A phenylalanine on the target's N-terminal helix is the landmark of this site, an aromatic ring among leucines, alanines and threonines, with arginines and a lysine along the same helix. The target is a nitroreductase family deazaflavin-dependent oxidoreductase from Nocardia, and the binder is a 65-residue, three-helix minibinder.

Target sequence: MPSTRRFRAATDLFLKTTTSAHRAVLDLSGGRLGTRFKRMPTLALTTTGRRTGLPRTVILTVPVVTDSTYLIVASRAGDHVSPDWFHNLCADPSVRVSFQHGATRAMTARVLDPAERDRRWPEVVAAYPGYETYQKRTTRRIPLILLAPVAGDMP

Starting binder: QSALEAAEDAEDAEYFRAKAQDMLKEMAEFKDEDDRANFREVRKMSKDEFVRTVRELFYRQNGLV

Co-folded model of the target and the binder:
Amino acid sequence: MPSTRRFRAATDLFLKTTTSAHRAVLDLSGGRLGTRFKRMPTLALTTTGRRTGLPRTVILTVPVVTDSTYLIVASRAGDHVSPDWFHNLCADPSVRVSFQHGATRAMTARVLDPAERDRRWPEVVAAYPGYETYQKRTTRRIPLILLAPVAGDMP
Amino acid sequence: QSALEAAEDAEDAEYFRAKAQDMLKEMAEFKDEDDRANFREVRKMSKDEFVRTVRELFYRQNGLV
């Protein structure tokens, strides 16, 4: 594992390269990125930009998968503000999802209320203990979002 | 490193080896003294360590965790 100094040096240079300028979404169309990260599966989430109305796609880890539902985490590594995709799905919960490079499907996003979020939080931490570290970095309760198939769209 | 983690690392290894090679070539051409100092630190990593670092940074750029 690189030292903190070396990792920061790599990060600073990485951000200056033109090679880093391409978004991972373009690379996903070529099948180049992995289906797992930190032992969790990944998915591509497309939300509708709340200000622009345009589609916005990010790649996320999925700590809990149950019968074609996905529980995702708006952690932003413990930052004080939630990520843009979280705000987008709050404004329009109709999203599109590709799980591990699979077929893109329409899904509905539901932000868990605090009681349900707290009940599910141990599962999230069991999948990746780093989420507990993120929670300690912020006073906001990191939201959990359940992605579920739209009614009548899947068997 | 577990077998599952090794399989994760190998899944896109060829892609990130190529990305890392291109980045090293680009980084070597930076002229600013702060960049040169950072590059000296980066050059202390093994090739495998640097490839894994590039993979992590690419995934972080996309908000994976």

All structures and shifts in binding here come from computation, and none has been checked by experiment. Each design mutates the baseline, meaning the best binder so far. Residues belong to the binder unless marked as the target's.

## Design 1

Tyrosine 15 to phenylalanine, aspartate 35 to histidine and glutamate 49 to methionine together rank lower than the start. The mutations remove the hydroxyl that hydrogen-bonds to target Asp27 and the charge that pairs with target Lys16. Either loss could matter, but the variant has no reliable pose to inspect.

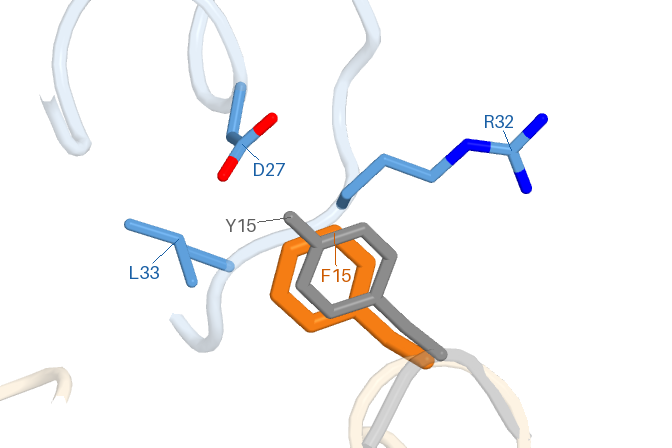
Tyrosine 15 to phenylalanine, overlaid on the baseline pose, with the old side chain gray, the new one orange and target Asp27, Arg32 and Leu33 blue. Throughout, dashed lines are the polar contacts of just the one model drawn; only those that persist from model to model count as bonds in the text.

## Design 2

Changing glutamate 26 to threonine and leucine 57 to glutamine is predicted to impair binding. Glu26 hydrogen-bonds to target Thr18 and Thr19, while Leu57, on helix 3, nestles among target Phe7, Ala10, Thr11 and Phe14. An amide probably suits that greasy patch poorly, though the new placement is uncertain.

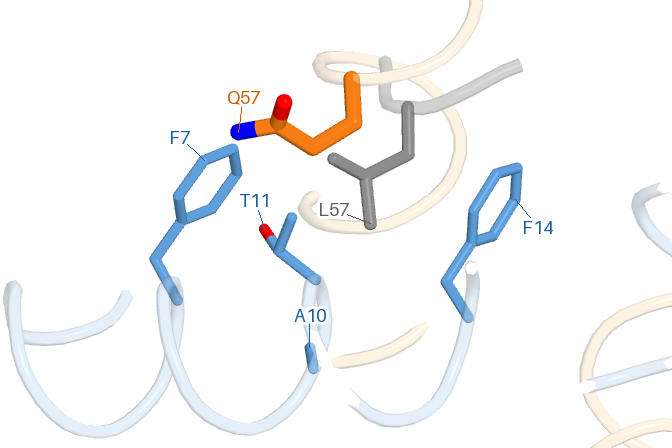
Leucine 57 to glutamine, overlaid beside target Phe7, Ala10, Thr11 and Phe14.

## Design 3

Lysine 19 to serine, glutamate 56 to tyrosine and arginine 60 to lysine are expected to hurt as a set. Tyrosine cannot keep Glu56's salt bridge to target Lys38, and both Glu56 and Arg60 lean on target Phe7. Without a dependable new pose, the cause stays open.

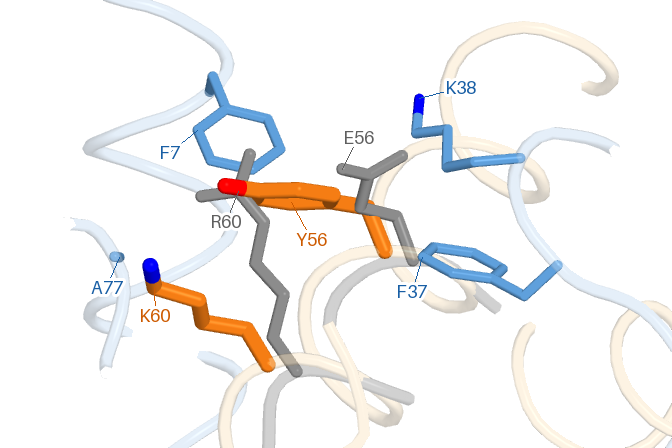
Glutamate 56 to tyrosine and arginine 60 to lysine, overlaid near target Phe7, Phe37 and Lys38.

## Design 4

With aspartate 12 to arginine, glutamate 26 to serine and tyrosine 59 to leucine, the design is less likely to bind, by the model. Asp12 and Tyr59 both hydrogen-bond to the backbone of target Gly34. The replacements may loosen that hold on the loop, but their contacts are unresolved.

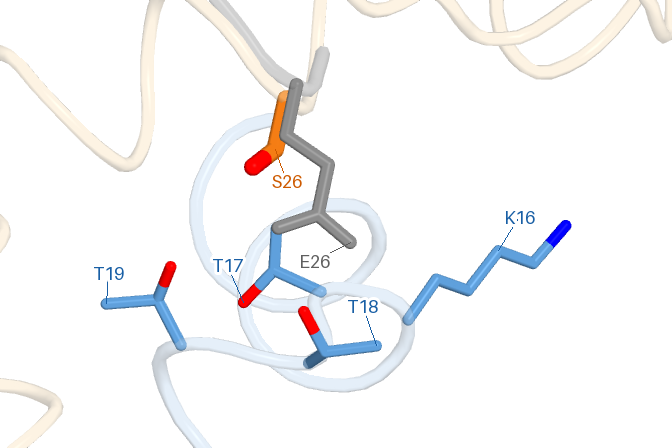
Glutamate 26 to serine, overlaid near target Thr17, Thr18 and Thr19.

## Design 5

Glutamate 8 to histidine, glutamate 26 to valine and leucine 57 to lysine rank far lower, with no trustworthy pose. Both glutamates supply hydrogen bonds in the baseline, and lysine would bring charge into Leu57's nonpolar patch. This echoes design 2, although position 26 changes both times.

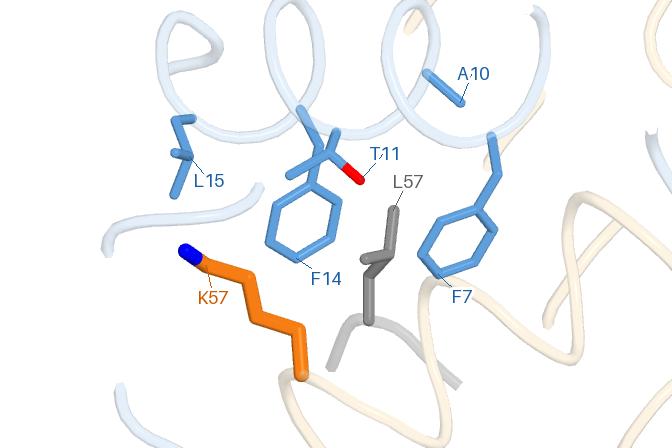
Leucine 57 to lysine, overlaid among target Phe7, Ala10, Thr11 and Phe14.

## Design 6

Mutating phenylalanine 30 to asparagine and asparagine 38 to lysine is predicted to diminish binding. Phe30, in a loop, and Asn38, on helix 2, both cover target Leu13. Losing the ring may uncover it, though the model cannot place this variant securely.

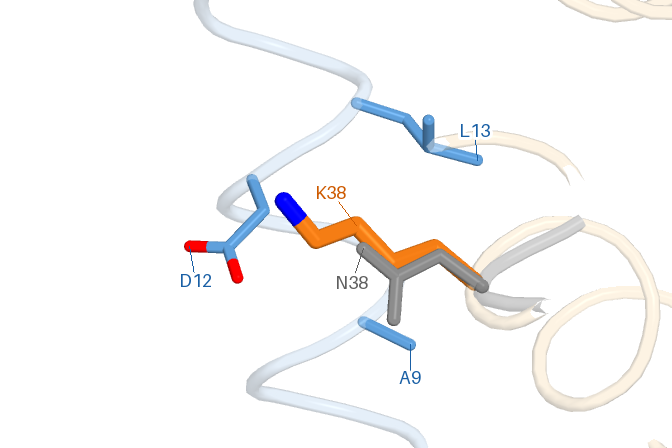
Asparagine 38 to lysine, overlaid near target Ala9, Asp12 and Leu13.

## Design 7

Lysine 19 to asparagine with aspartate 35 to alanine ranks lower, so the start remains the baseline. The pose is uncertain, but as in design 1, the salt bridge to target Lys16 is no longer possible, making it a reasonable suspect.

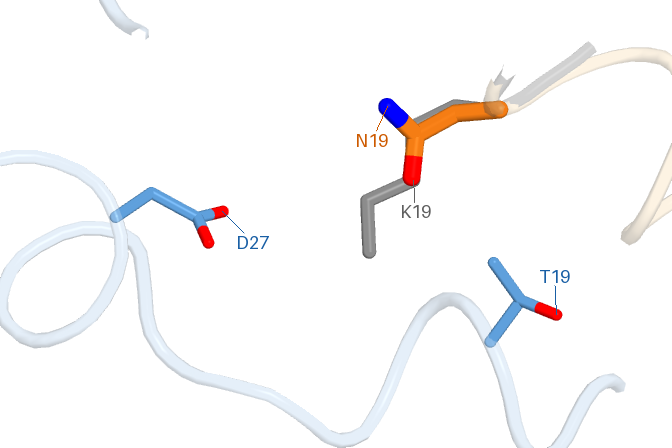
Lysine 19 to asparagine, overlaid near target Thr19 and Asp27.

## Design 8

Alanine 18 to leucine and glutamine 61 to glutamate are predicted to boost binding greatly, and both enter the baseline. Leu18 only grazes target Arg32, where alanine has no steady contact. Position 61 keeps target Phe14 and adds target Leu15, but loses a hydrogen bond to the backbone of target Ser20. These modest changes do not explain so large a gain.

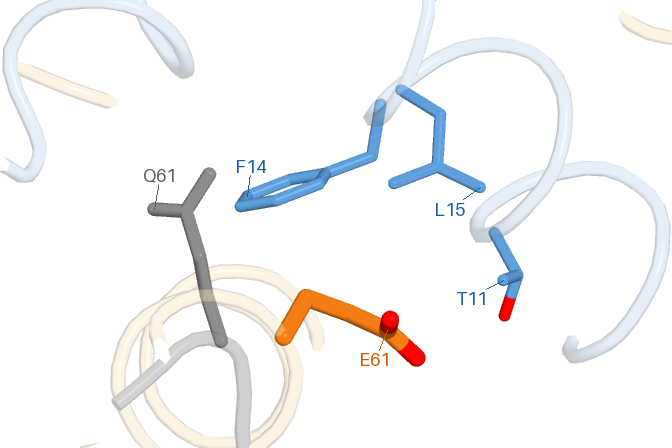
Glutamine 61 to glutamate by target Thr11, Phe14 and Leu15, with the old binder overlaid on the new pose.

## Design 9

Alanine 20 to serine, aspartate 22 to leucine and methionine 27 to tyrosine, all on helix 1, rank far higher and are carried forward. Where Asp22 merely brushes target Thr19, Leu22 meets target Ala24 and Leu28, a sensible nonpolar match. Tyr27 keeps methionine's contacts with target Leu13 and Thr17, reaches target Lys16 and hydrogen-bonds to target Asp12. Ser20 makes no steady contact.

The pose also shifts, and Glu14 gains a salt bridge to target Arg32, so no single mutation can take the credit.

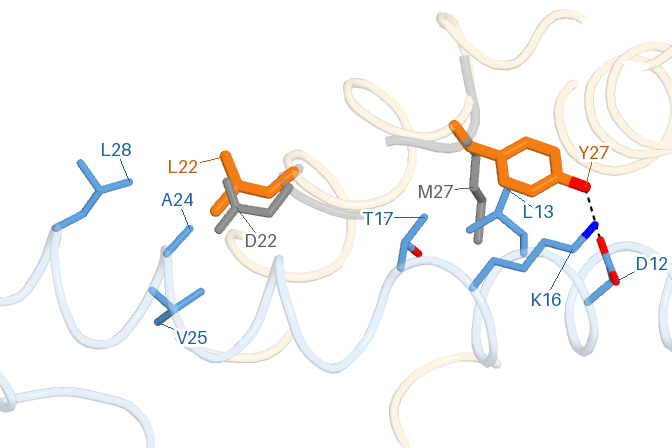
Methionine 27 to tyrosine and aspartate 22 to leucine in the new pose, near target Asp12, Leu13, Ala24 and Leu28.

## Design 10

Lysine 19 to serine, tyrosine 27 to leucine and phenylalanine 58 to leucine rank about level with the baseline, which stays. Hydrogen bonds to target Thr18 and Asp12 disappear, and position 58 keeps target Phe14 but loses target Phe37 and Ile59. New Met23 contacts with target Thr18 and Ala21 may compensate.

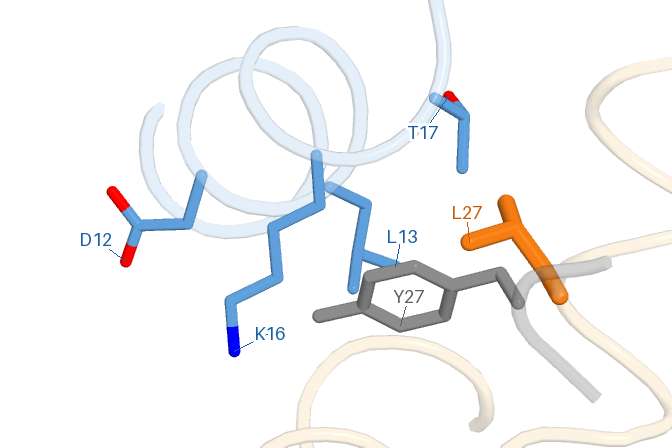
Tyrosine 27 to leucine beside target Asp12, Leu13, Lys16 and Thr17.

## Design 11

Lysine 19 to leucine, glutamate 26 to alanine and tyrosine 27 to methionine leave predicted binding essentially unchanged and are not kept. Leu19 settles against target Ala21, His22 and Val25, perhaps offsetting the lost hydrogen bonds to target Thr18, Ser20 and Asp12.

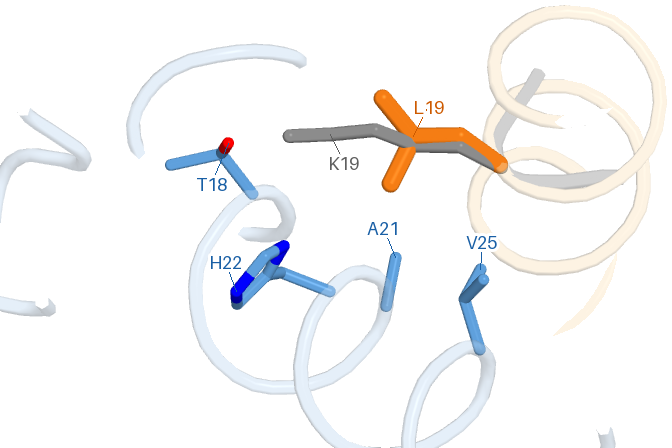
Lysine 19 to leucine near target Thr18, Ala21, His22 and Val25.

## Design 12

Glutamate 14 to valine, tyrosine 27 to valine and glycine 63 to phenylalanine are expected to hurt badly. The valines can form neither the salt bridge to target Arg32 nor the hydrogen bond to target Asp12. Gly63, in the tail, skims target Ser75, Tyr131 and Tyr134, so a ring may not fit. No clear pose emerges to test that idea.

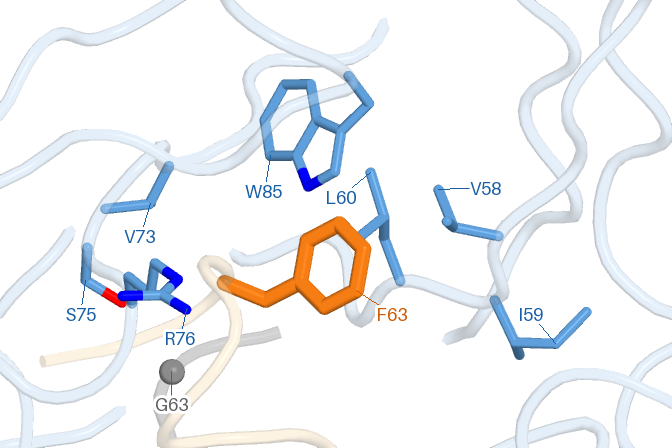
Glycine 63 to phenylalanine, overlaid near target Ile59, Leu60, Ser75 and Trp85.

## Design 13

Methionine 23 to tyrosine, glutamate 49 to methionine and asparagine 62 to tyrosine rank far lower. Tyr23 leaves target Leu13 and hydrogen-bonds to target Thr18, Met49 rests on target Met1 and Pro2, and Tyr62 trades target Leu60 for target Phe14, Leu15 and Val58. These plausible contacts do not explain the drop, though extra bulk around target Phe14 may disturb the fit.

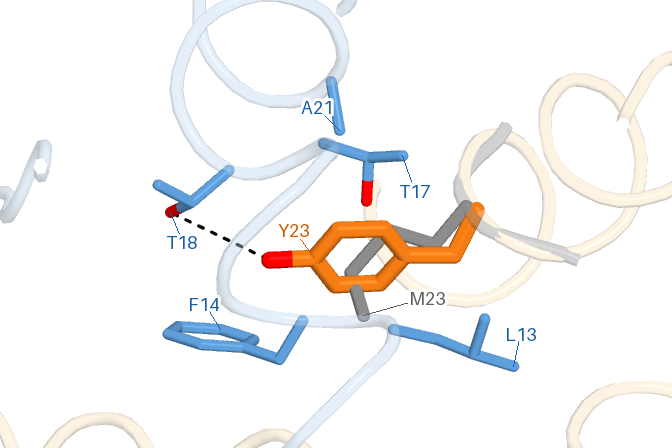
Methionine 23 to tyrosine among target Leu13, Phe14, Thr17 and Thr18.

## Design 14

With lysine 19 to threonine and valine 54 to glutamate, the model finds binding about as likely, and the baseline stands. Position 19 moves from target Thr18 to target Ala21 and Val25. Glu54 only brushes target Phe14, which valine rests against, but Glu61 gains contact with that ring, possibly making up for it.

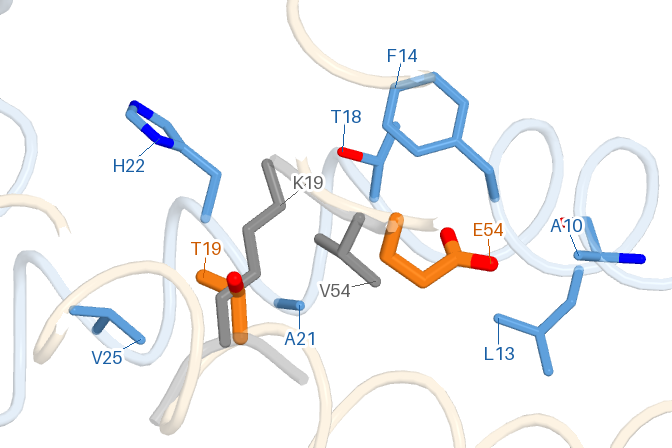
Lysine 19 to threonine and valine 54 to glutamate near target Phe14, Thr18, Ala21 and Val25.

## Design 15

Aspartate 12 to glutamate, lysine 19 to leucine and leucine 64 to proline are predicted to improve binding and become the baseline. Glu12 gives up contact with target Phe37, while Leu19 again finds target Ala21, His22 and Val25. Pro64 swaps a backbone hydrogen bond to target Tyr134 for backbone bonding with target Thr61, perhaps helped by proline's stiffness. Leu19 also appears in the neutral design 11, so its own contribution is unclear.

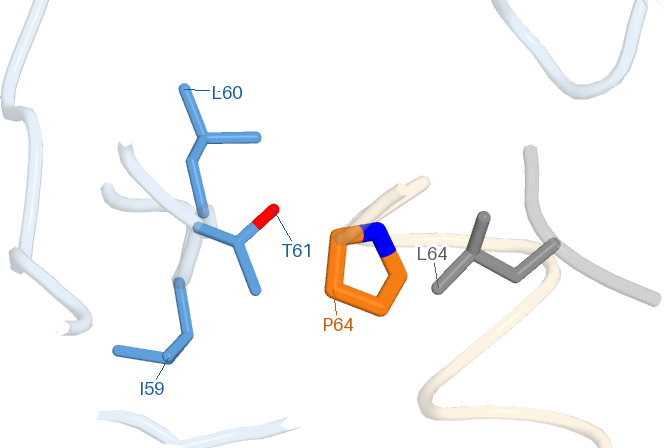
Leucine 64 to proline in the new pose, beside target Ile59, Leu60 and Thr61.

## Design 16

Leucine 19 to phenylalanine, methionine 23 to tryptophan and tyrosine 59 to glutamine are predicted to diminish binding sharply. Both new rings contact target Phe14, position 19 loses target Val25, and Tyr27 loses its bond to target Asp12. Position 59 stays peripheral. As in design 13, an aromatic at 23 may crowd the interface.

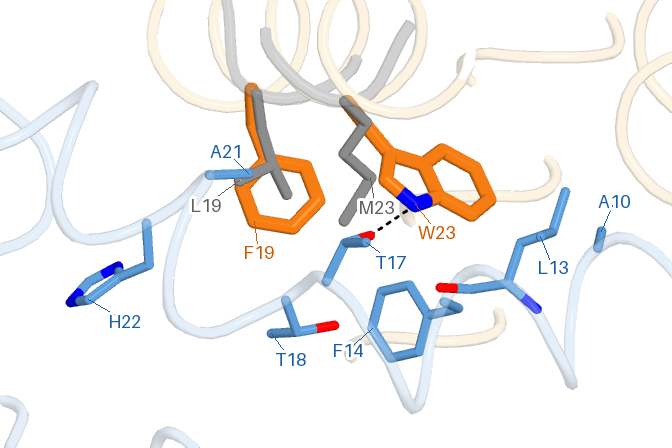
Methionine 23 to tryptophan and leucine 19 to phenylalanine near target Leu13, Phe14, Thr17 and His22.

## Design 17

Leucine 22 to alanine with tyrosine 27 to methionine ranks about the same and is not adopted. Ala22 touches target Ala21 instead of target Ala24, Val25 and Leu28, and Met27 keeps only target Leu13. Phe30 gains target Leu13 and Thr17, which may cushion the loss.

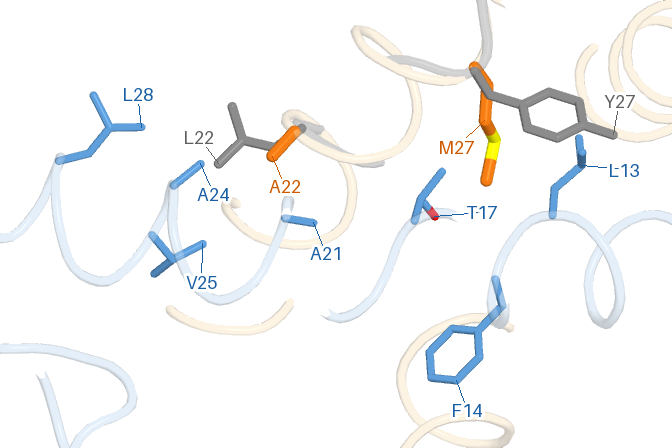
Tyrosine 27 to methionine and leucine 22 to alanine near target Leu13, Thr17, Ala21 and Leu28.

## What this target wants

The best overall is design 15, which combines its own mutations with those of designs 8 and 9 and ranks far higher than the start, with a confidently predicted interface.

Final binder: QSALEAAEDAEEAEYFRLLSQLMLKEYAEFKDEDDRANFREVRKMSKDEFVRTVRELFYRENGPV

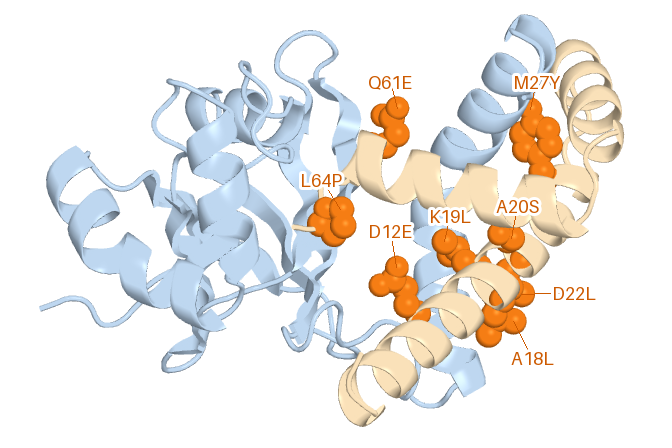
The final complex, with the target pale blue, the binder pale orange and side chains that differ from the start as orange spheres.

The predictions favor nonpolar cover along the target's N-terminal helical stretch: Met23 and Leu57 around target Phe14, and leucines at 18, 19 and 22 around target Val25. Acidic side chains frame this core, pairing Glu14, Asp35 and Glu61 with target Arg32, Lys16 and Arg56 respectively, and Glu41 with target Arg5 and Arg6. Tyr15 hydrogen-bonds to target His22, and the Pro64 backbone to target Thr61.

Positions 19, 22 and 27 tolerate some smaller side chains in the later designs. The predictions disfavor polar or charged residues at 57, aromatics at 23, 62 or 63, and loss of the acid at 35. Each of these was tried only alongside other mutations, so treat the warnings as inferences.